Client: The target is a winged helix-turn-helix domain-containing protein from Pasteurellaceae: MNTIKDTSTATQRQEIIKALRLGSKSTIQFREEMGICSPAPRVKELRERGFDISTSYRQETDTAGVKHRIGVYTLIAEPETKGIGGK

The starting nanobody, numbered sequentially, is: QVQLQESGGGLVQAGGSLRLSCAASGSTFSDYTMDWDRQAPGKQRELVATISTNGRTLYADSVKGRFTISRDNAKNTVYLQMNSLKPEDTAVYYCNAFLIDDDGELAEYWGQGTQVTVSS

Predicted complex (target, then binder):
């Protein structure tokens, strides 16, 4: 019997996939554009569910001069769908 | 199972507007992320706009500022308001319902599409 899950995490997994279908997204873009402050746990869950998501890194310097490695996610492949529709 | 029916396509002059509707049948519409995709002749299908279960929207860069996606969960309907239409917007527009269930399985349903033609 499944426990009741937090609907915001289920929504975030769907949002991440739809965002990545539009193009690669950084952790900063997820936070600032979509309000997803910690995409990494959701990406881990998506990978466990069969999504092939690559992570690359870029370096950014903040206003204090400190360098940070910023994750960038790219959707490579999706698992088989259950639904059947027009195409 | 979700069935999707698009309407509102047609022929319109450049600079004009159209509003597409997509009616969904299904008791769990509110759990689905809803999209509009389009496919022009000889091109790959592209995601145009998406609206989450919480109402958050994302758009392809080519339509930002001109198109608006919205949803009405009470009517099981998603809309695409298309303003300032250009000939390059000419395509078949498809409605899409997308869900990742608790078991991680992907459910995705498509409508049959509605033609939008923008003349210069």
């Amino acid at each position: 019997m499944n426990t009741i899950k937090d609907t915001s995490t289920a929504t975030q997994r769907q949002e991440i996939i739809k965002a990545l279908r539009l193009g690669s997204k950084s952790t900063i873009q997820f936070r600032e554009e979509m309000g997803i402050c910690s995409p990494a746990p959701r990406v881990k869950e998506l990978r466990e569910r069969g999504f092939d998501i690559s992570t690359s890194y870029r370096q950014e310097t903040d206003t204090a001069g400190v360098k940070h490695r910023i994750g960038v996610y790219t959707l490579i492949a999706e698992p088989e769908t259950k639904g059947i529709g027009g195409k | 199972q979700v069935q999707l029916q698009e309407s509102g396509g047609g022929l319109v002059q450049a600079g004009g507007s159209l509003r597409l509707s997509c009616a969904a049948s299904g008791s769990t519409f509110s759990d689905y992320t809803m999209d509009w995709d389009r496919q022009a002749p000889g091109k790959q299908r592209e995601l145009v706009a998406t609206i989450s279960t919480n109402g958050r929207t994302l758009y392809a860069d080519s339509v930002k500022g001109r198109f608006t996606i919205s949803r009405d969960n009470a009517k099981n309907t998603v809309y695409l308001q298309m303003n300032s239409l250009k000939p390059e917007d000419t395509a078949v527009y498809y409605c899409n319902a997308f869900l990742i269930d608790d078991d991680g399985e992907l459910a995705e349903y498509w409508g049959q599409g509605t033609q939008v033609t923008v003349s210069s």

Consultant: All structures and binding effects here are model predictions, and experiments might show something different.

Client: What does the first round, Phe98Tyr + Leu106Ile in the binder's CDR3, do?

Consultant: It is predicted to improve binding and becomes the current lead. Tyr98 still lies against the target's Gln14, Ile17 and Lys18, though no longer Arg21. Ile106 retains the contacts with target Phe51, Thr81 and Lys82 and adds Pro79. Its branched shape may fit better there, but either mutation could be responsible.

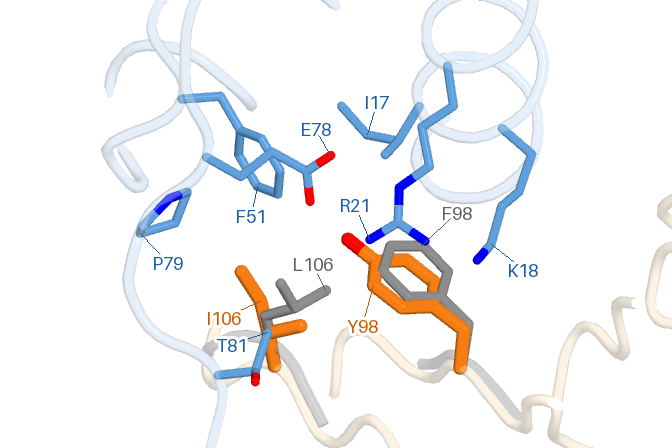
Phe98Tyr and Leu106Ile near target Ile17, Lys18, Phe51 and Pro79, with old side chains gray, new ones orange and target residues blue. The close-ups each come from a single predicted structure, whose polar contacts are dashed; the text follows the consensus of the predictions, so the two can differ.

Client: What about Ser52Asn + Asn96Asp + Ile100Val?

Consultant: That ranks far lower than the current lead. In CDR2, Asn52 keeps the hydrogen bond to target Glu15 but loses the packing. In CDR3, Asp96 trades a hydrogen bond with target Lys18 for a salt bridge with Arg21, while the shorter Val100 holds Gln14 but no longer reaches Arg13 or Phe51. Any of these could contribute.

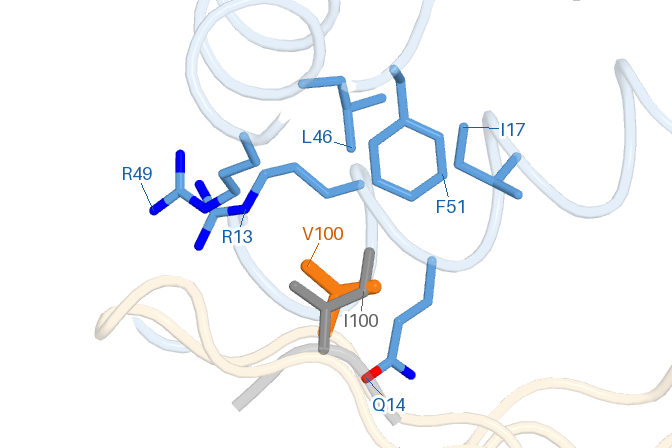
Ile100Val beside target Arg13, Gln14 and Phe51.

Client: And Ile100Val + Tyr109Met?

Consultant: This pair is expected to reduce affinity sharply. Val100 again lets go of target Arg13 and Phe51, and Met109 finds no stable partner where the CDR3 tyrosine covered the target's Gly83 and Ile84. Two setbacks with valine suggest that isoleucine's extra carbon matters, although neither isolates it.

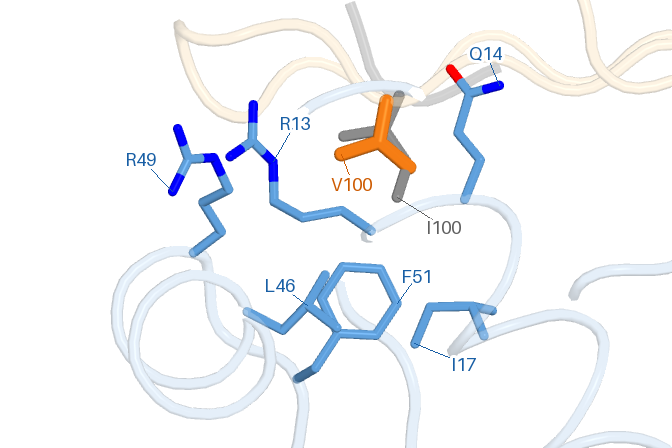
Ile100Val with target Arg13, Ile17 and Phe51.

Client: How does Asn54Gly + Arg56Phe + Leu58Thr fare in CDR2?

Consultant: It is predicted to destabilize the complex severely, leaving no reliable binding arrangement. In the lead, Asn54 only grazes the target, Arg56 pairs with target Glu15 and contacts Met34, and Leu58 sits against target Ala19, Leu22 and Met34. A small polar threonine may cover that greasy patch poorly, but the cause is uncertain.

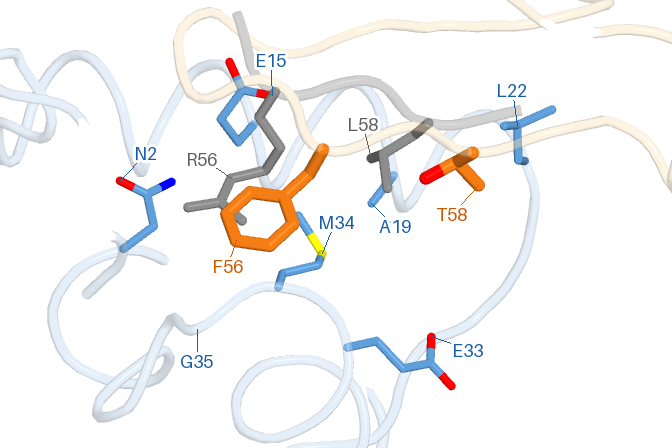
Arg56Phe and Leu58Thr near target Glu15, Ala19, Leu22 and Met34.

Client: What does Asn54Met do alone?

Consultant: Predicted binding is essentially unchanged, so the lead stays. Methionine rests on target Thr11, which asparagine only brushed, and binder Tyr98 regains target Arg21. Extra contact does not automatically help.

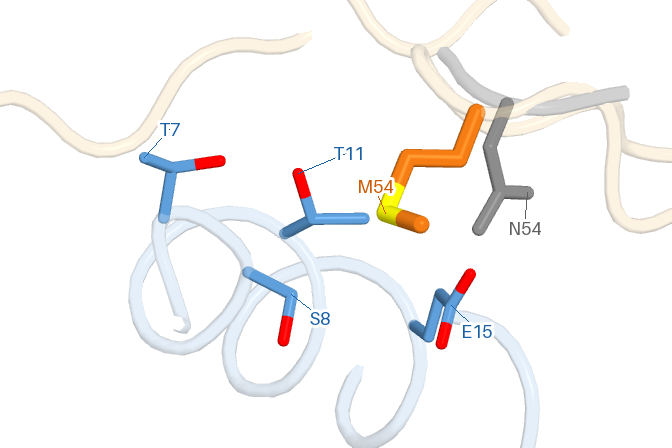
Asn54Met beside target Thr7, Thr11 and Glu15.

Client: And Tyr59Ile + Tyr98Lys?

Consultant: The variant ranks much lower and cannot be placed on the target with confidence. Tyr59 in CDR2 hardly meets target Leu22, so position 98 is the likelier cause. Lysine removes the ring lying on the target helix and would put positive charge near its Lys18 and Arg21.

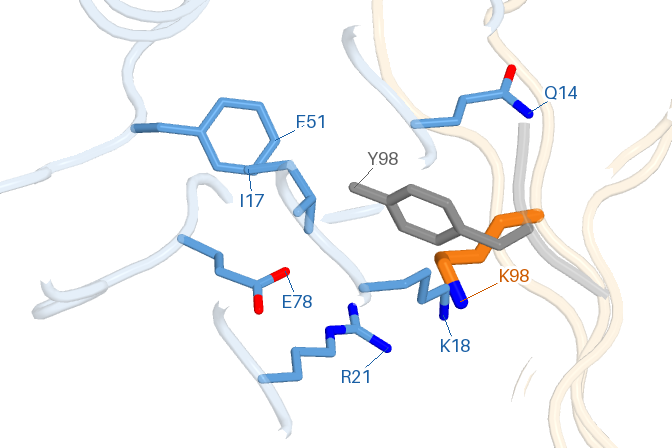
Tyr98Lys, laid onto the earlier design's pose, near target Ile17, Lys18 and Arg21.

Client: What happens with Asp35Ile + Tyr98Trp + Ile106Met?

Consultant: They are predicted to impair binding greatly, and no dependable pose emerges. Ile35 in CDR1 cannot form aspartate's salt bridge with target Lys18. Tryptophan may be too bulky against the helix, and flexible methionine may fit target Phe51 and Pro79 less snugly. These possibilities cannot be separated.

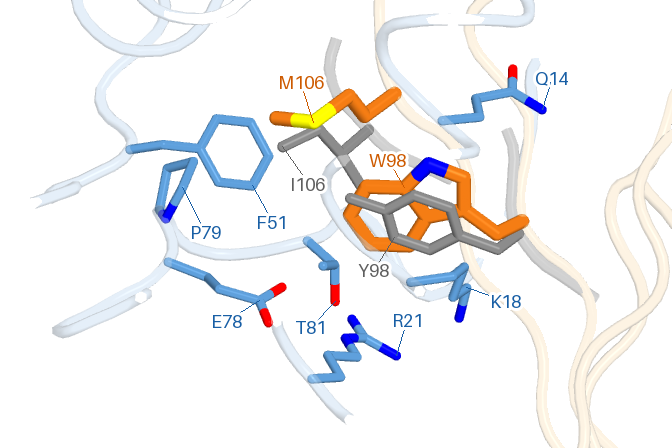
Tyr98Trp and Ile106Met, laid onto the earlier design's pose, near target Lys18, Phe51 and Pro79.

Client: How about Asp31Thr + Glu105Trp?

Consultant: It ranks about level with the lead and is not kept. CDR1 position 31 only skims target Gln14 either way. In CDR3, Trp105 gives up the salt bridge to target Lys82 but lies against Lys82 and Gly83. That bridge seems replaceable, though a new one between binder Asp102 and target Arg13 may compensate.

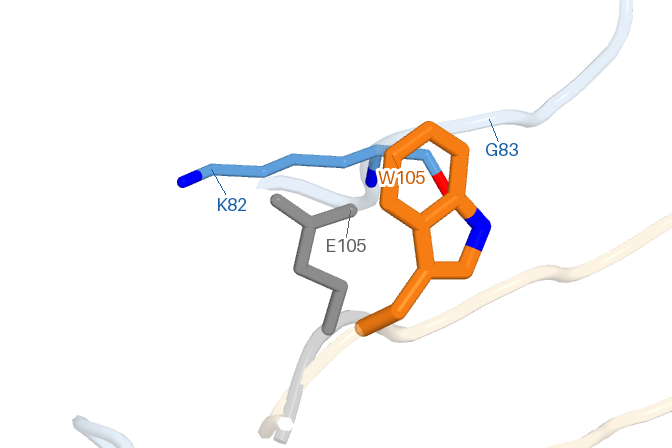
Glu105Trp beside target Lys82 and Gly83.

Client: And Tyr98Asp + Ala107Thr?

Consultant: Expected affinity drops steeply, with no trustworthy pose. Ala107 in CDR3 makes only glancing contact with target Lys82, so suspicion falls on position 98. Aspartate complements the nearby positive charges, but probably cannot cover target Ile17 and Lys18 as a ring does.

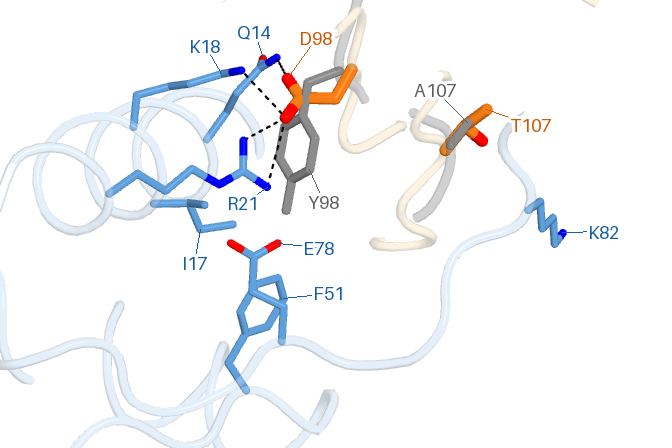
Tyr98Asp and Ala107Thr with target Ile17, Lys18, Arg21 and Lys82.

Client: What does Arg56Leu do?

Consultant: It is expected to enhance affinity and becomes the current lead. Leucine forfeits the salt bridge with target Glu15 and the hydrogen bond to Met34's backbone, yet still nestles against both residues. Those polar bonds may have been worth little, since arginine is costly to immobilize and strip of water. Here the gain belongs to a single mutation.

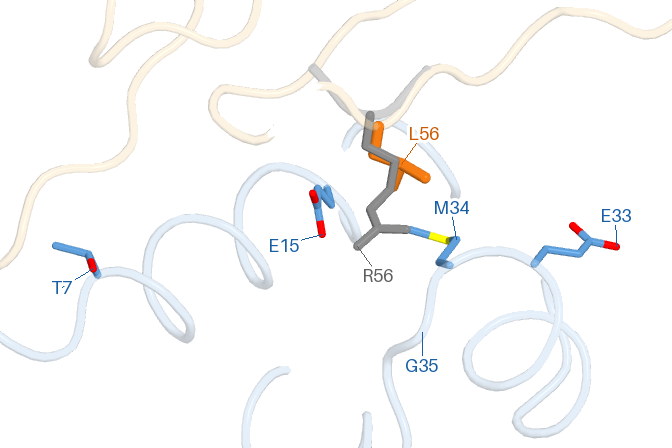
Arg56Leu beside target Glu15 and Met34.

Client: What about Asp31Lys + Tyr98Asp + Gly104Trp?

Consultant: This ranks far below the new lead. Lys31 has no lasting contact, but Asp98 bonds to target Gln14 and Lys18, and Trp104 in CDR3 spreads over target Arg13, Glu45, Leu46 and Arg49. Meanwhile, position 98 leaves target Ile17, and the hydrogen bonds from binder Thr53 to target Thr11 and binder Asn96 to target Lys18 disappear. The new contacts apparently cannot make up for that.

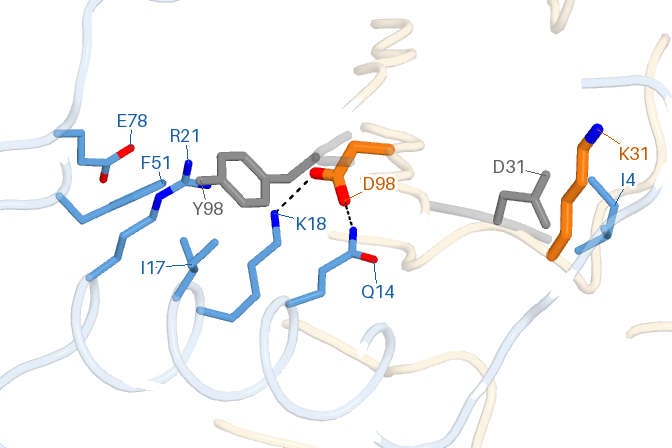
Tyr98Asp and Asp31Lys with target Gln14, Ile17 and Lys18.

Client: And Asp35Asn + Tyr98Arg?

Consultant: The pair is predicted to destabilize the complex substantially, and the binder shifts position. Neutral Asn35 loses the salt bridge to target Lys18. Arg98 pairs with target Glu78, but leaves Ile17 and Lys18 and sits against the like-charged Arg21. Removing an acid while adding a base plausibly suits this positive patch badly.

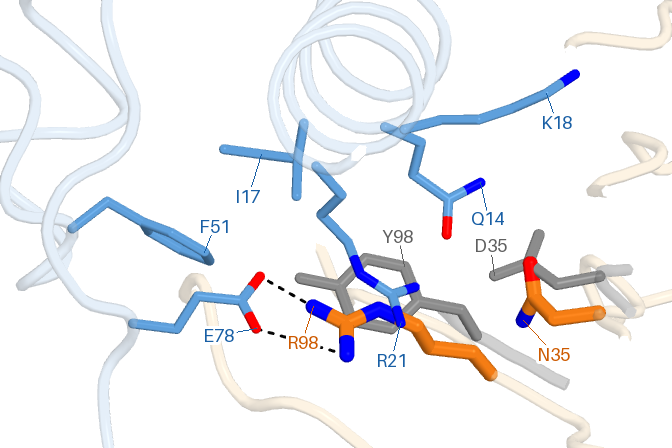
Tyr98Arg and Asp35Asn near target Lys18, Arg21 and Glu78.

Client: How does Tyr98Phe + Tyr109Glu compare?

Consultant: It is predicted to impair binding, though less drastically. Phe98 keeps target Ile17 and Lys18 and adds Gln14 and Arg21, while Glu109 touches target Ile84 as tyrosine did. Binder Ile100 loses target Arg13 but gains Ile17. The contacts do not clearly explain the decline, although a charge may be a poor neighbor for isoleucine.

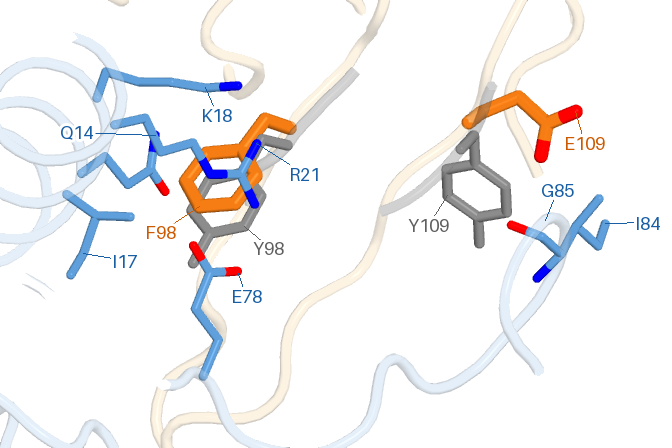
Tyr98Phe and Tyr109Glu with target Ile17, Lys18, Arg21 and Ile84.

Client: And Glu105Asp?

Consultant: The ranking hardly moves, and the lead keeps glutamate. The shorter acid preserves both the packing and the salt bridge with target Lys82, so exact length seems unimportant.

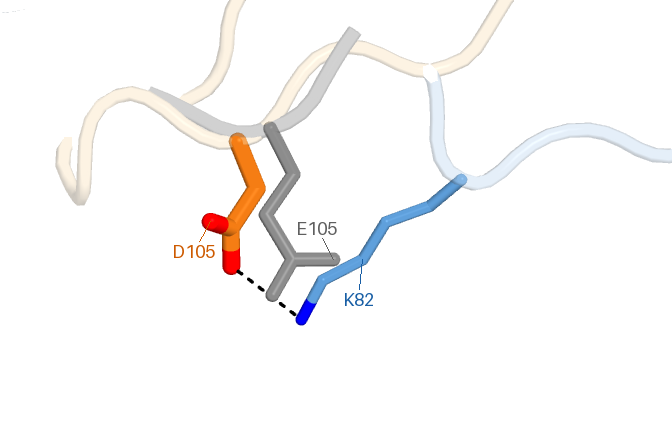
Glu105Asp beside target Lys82.

Client: What comes of Leu56Pro + Leu99Ser + Glu108Tyr?

Consultant: It is expected to reduce affinity heavily, and the pose becomes uncertain. Proline could distort CDR2 where leucine meets target Glu15 and Met34. In CDR3, Leu99 scarcely contacts target Gln14, but tyrosine at 108 cannot keep glutamate's salt bridge to target Arg21. No single cause can be assigned.

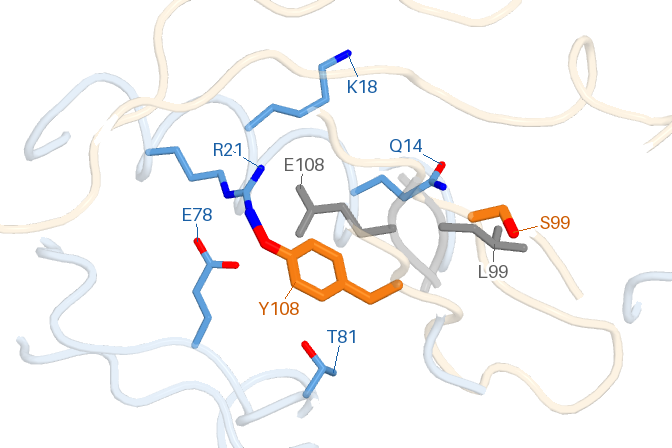
Glu108Tyr and Leu99Ser near target Gln14, Arg21 and Thr81.

Client: And Thr50Val + Thr53Ser + Ala107Tyr?

Consultant: These are predicted to stabilize the complex, and all are carried forward. In CDR2, Val50 still lies against target Lys18, and Ser53 preserves the hydrogen bond to Thr11. Tyr107 rests on target Lys82, which alanine hardly reached. New backbone hydrogen bonds join binder Glu108 to target Lys82 and framework Trp110 to target Ile84. A firmer hold on the target's tail may explain the gain, but the mutations share the credit.

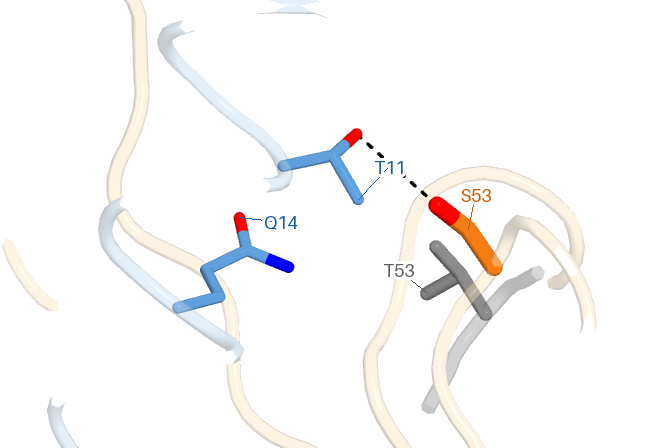
Thr53Ser beside target Thr11 and Gln14.

Client: Which design is best overall?

Consultant: That one, carrying Thr50Val + Thr53Ser + Arg56Leu + Phe98Tyr + Leu106Ile + Ala107Tyr. It ranks far higher than the start, with a confidently predicted interface: QVQLQESGGGLVQAGGSLRLSCAASGSTFSDYTMDWDRQAPGKQRELVAVISSNGLTLYADSVKGRFTISRDNAKNTVYLQMNSLKPEDTAVYYCNAYLIDDDGEIYEYWGQGTQVTVSS

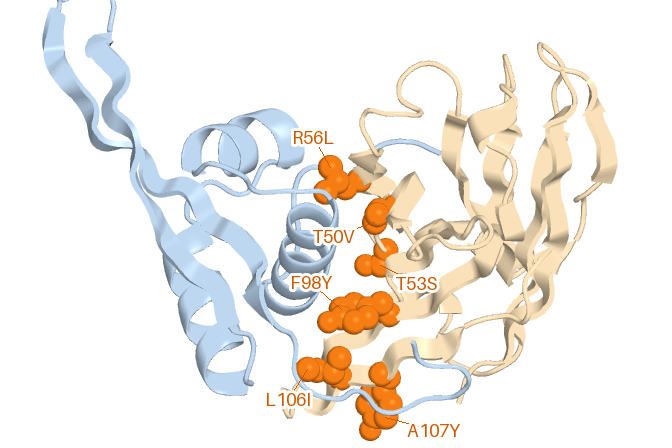
The final complex, with the target pale blue, the binder pale orange and side chains differing from the start as orange spheres.

Client: So what does this target want from a binder?

Consultant: Around the target's Lys18 and Arg21, the predictions favor acids at binder positions 35 and 108, a hydrogen-bonding Asn96, and tyrosine or perhaps phenylalanine at 98. They favor leucines at 56 and 58 by target Met34, small hydroxyl side chains at 52 and 53 for target Glu15 and Thr11, and isoleucines at 100 and 106 against target Phe51. Along the target's tail, aromatic residues at 107, 109 and 110 accompany backbone hydrogen bonding. Positions 31, 54 and 105 appear more forgiving.

They disfavor a charge or tryptophan at 98, shortening Ile100, replacing Tyr109 and removing the acids at 35 or 108, though all those lessons come from combined mutations. Above all, they favor well-fitted nonpolar packing over simply adding contacts or salt bridges.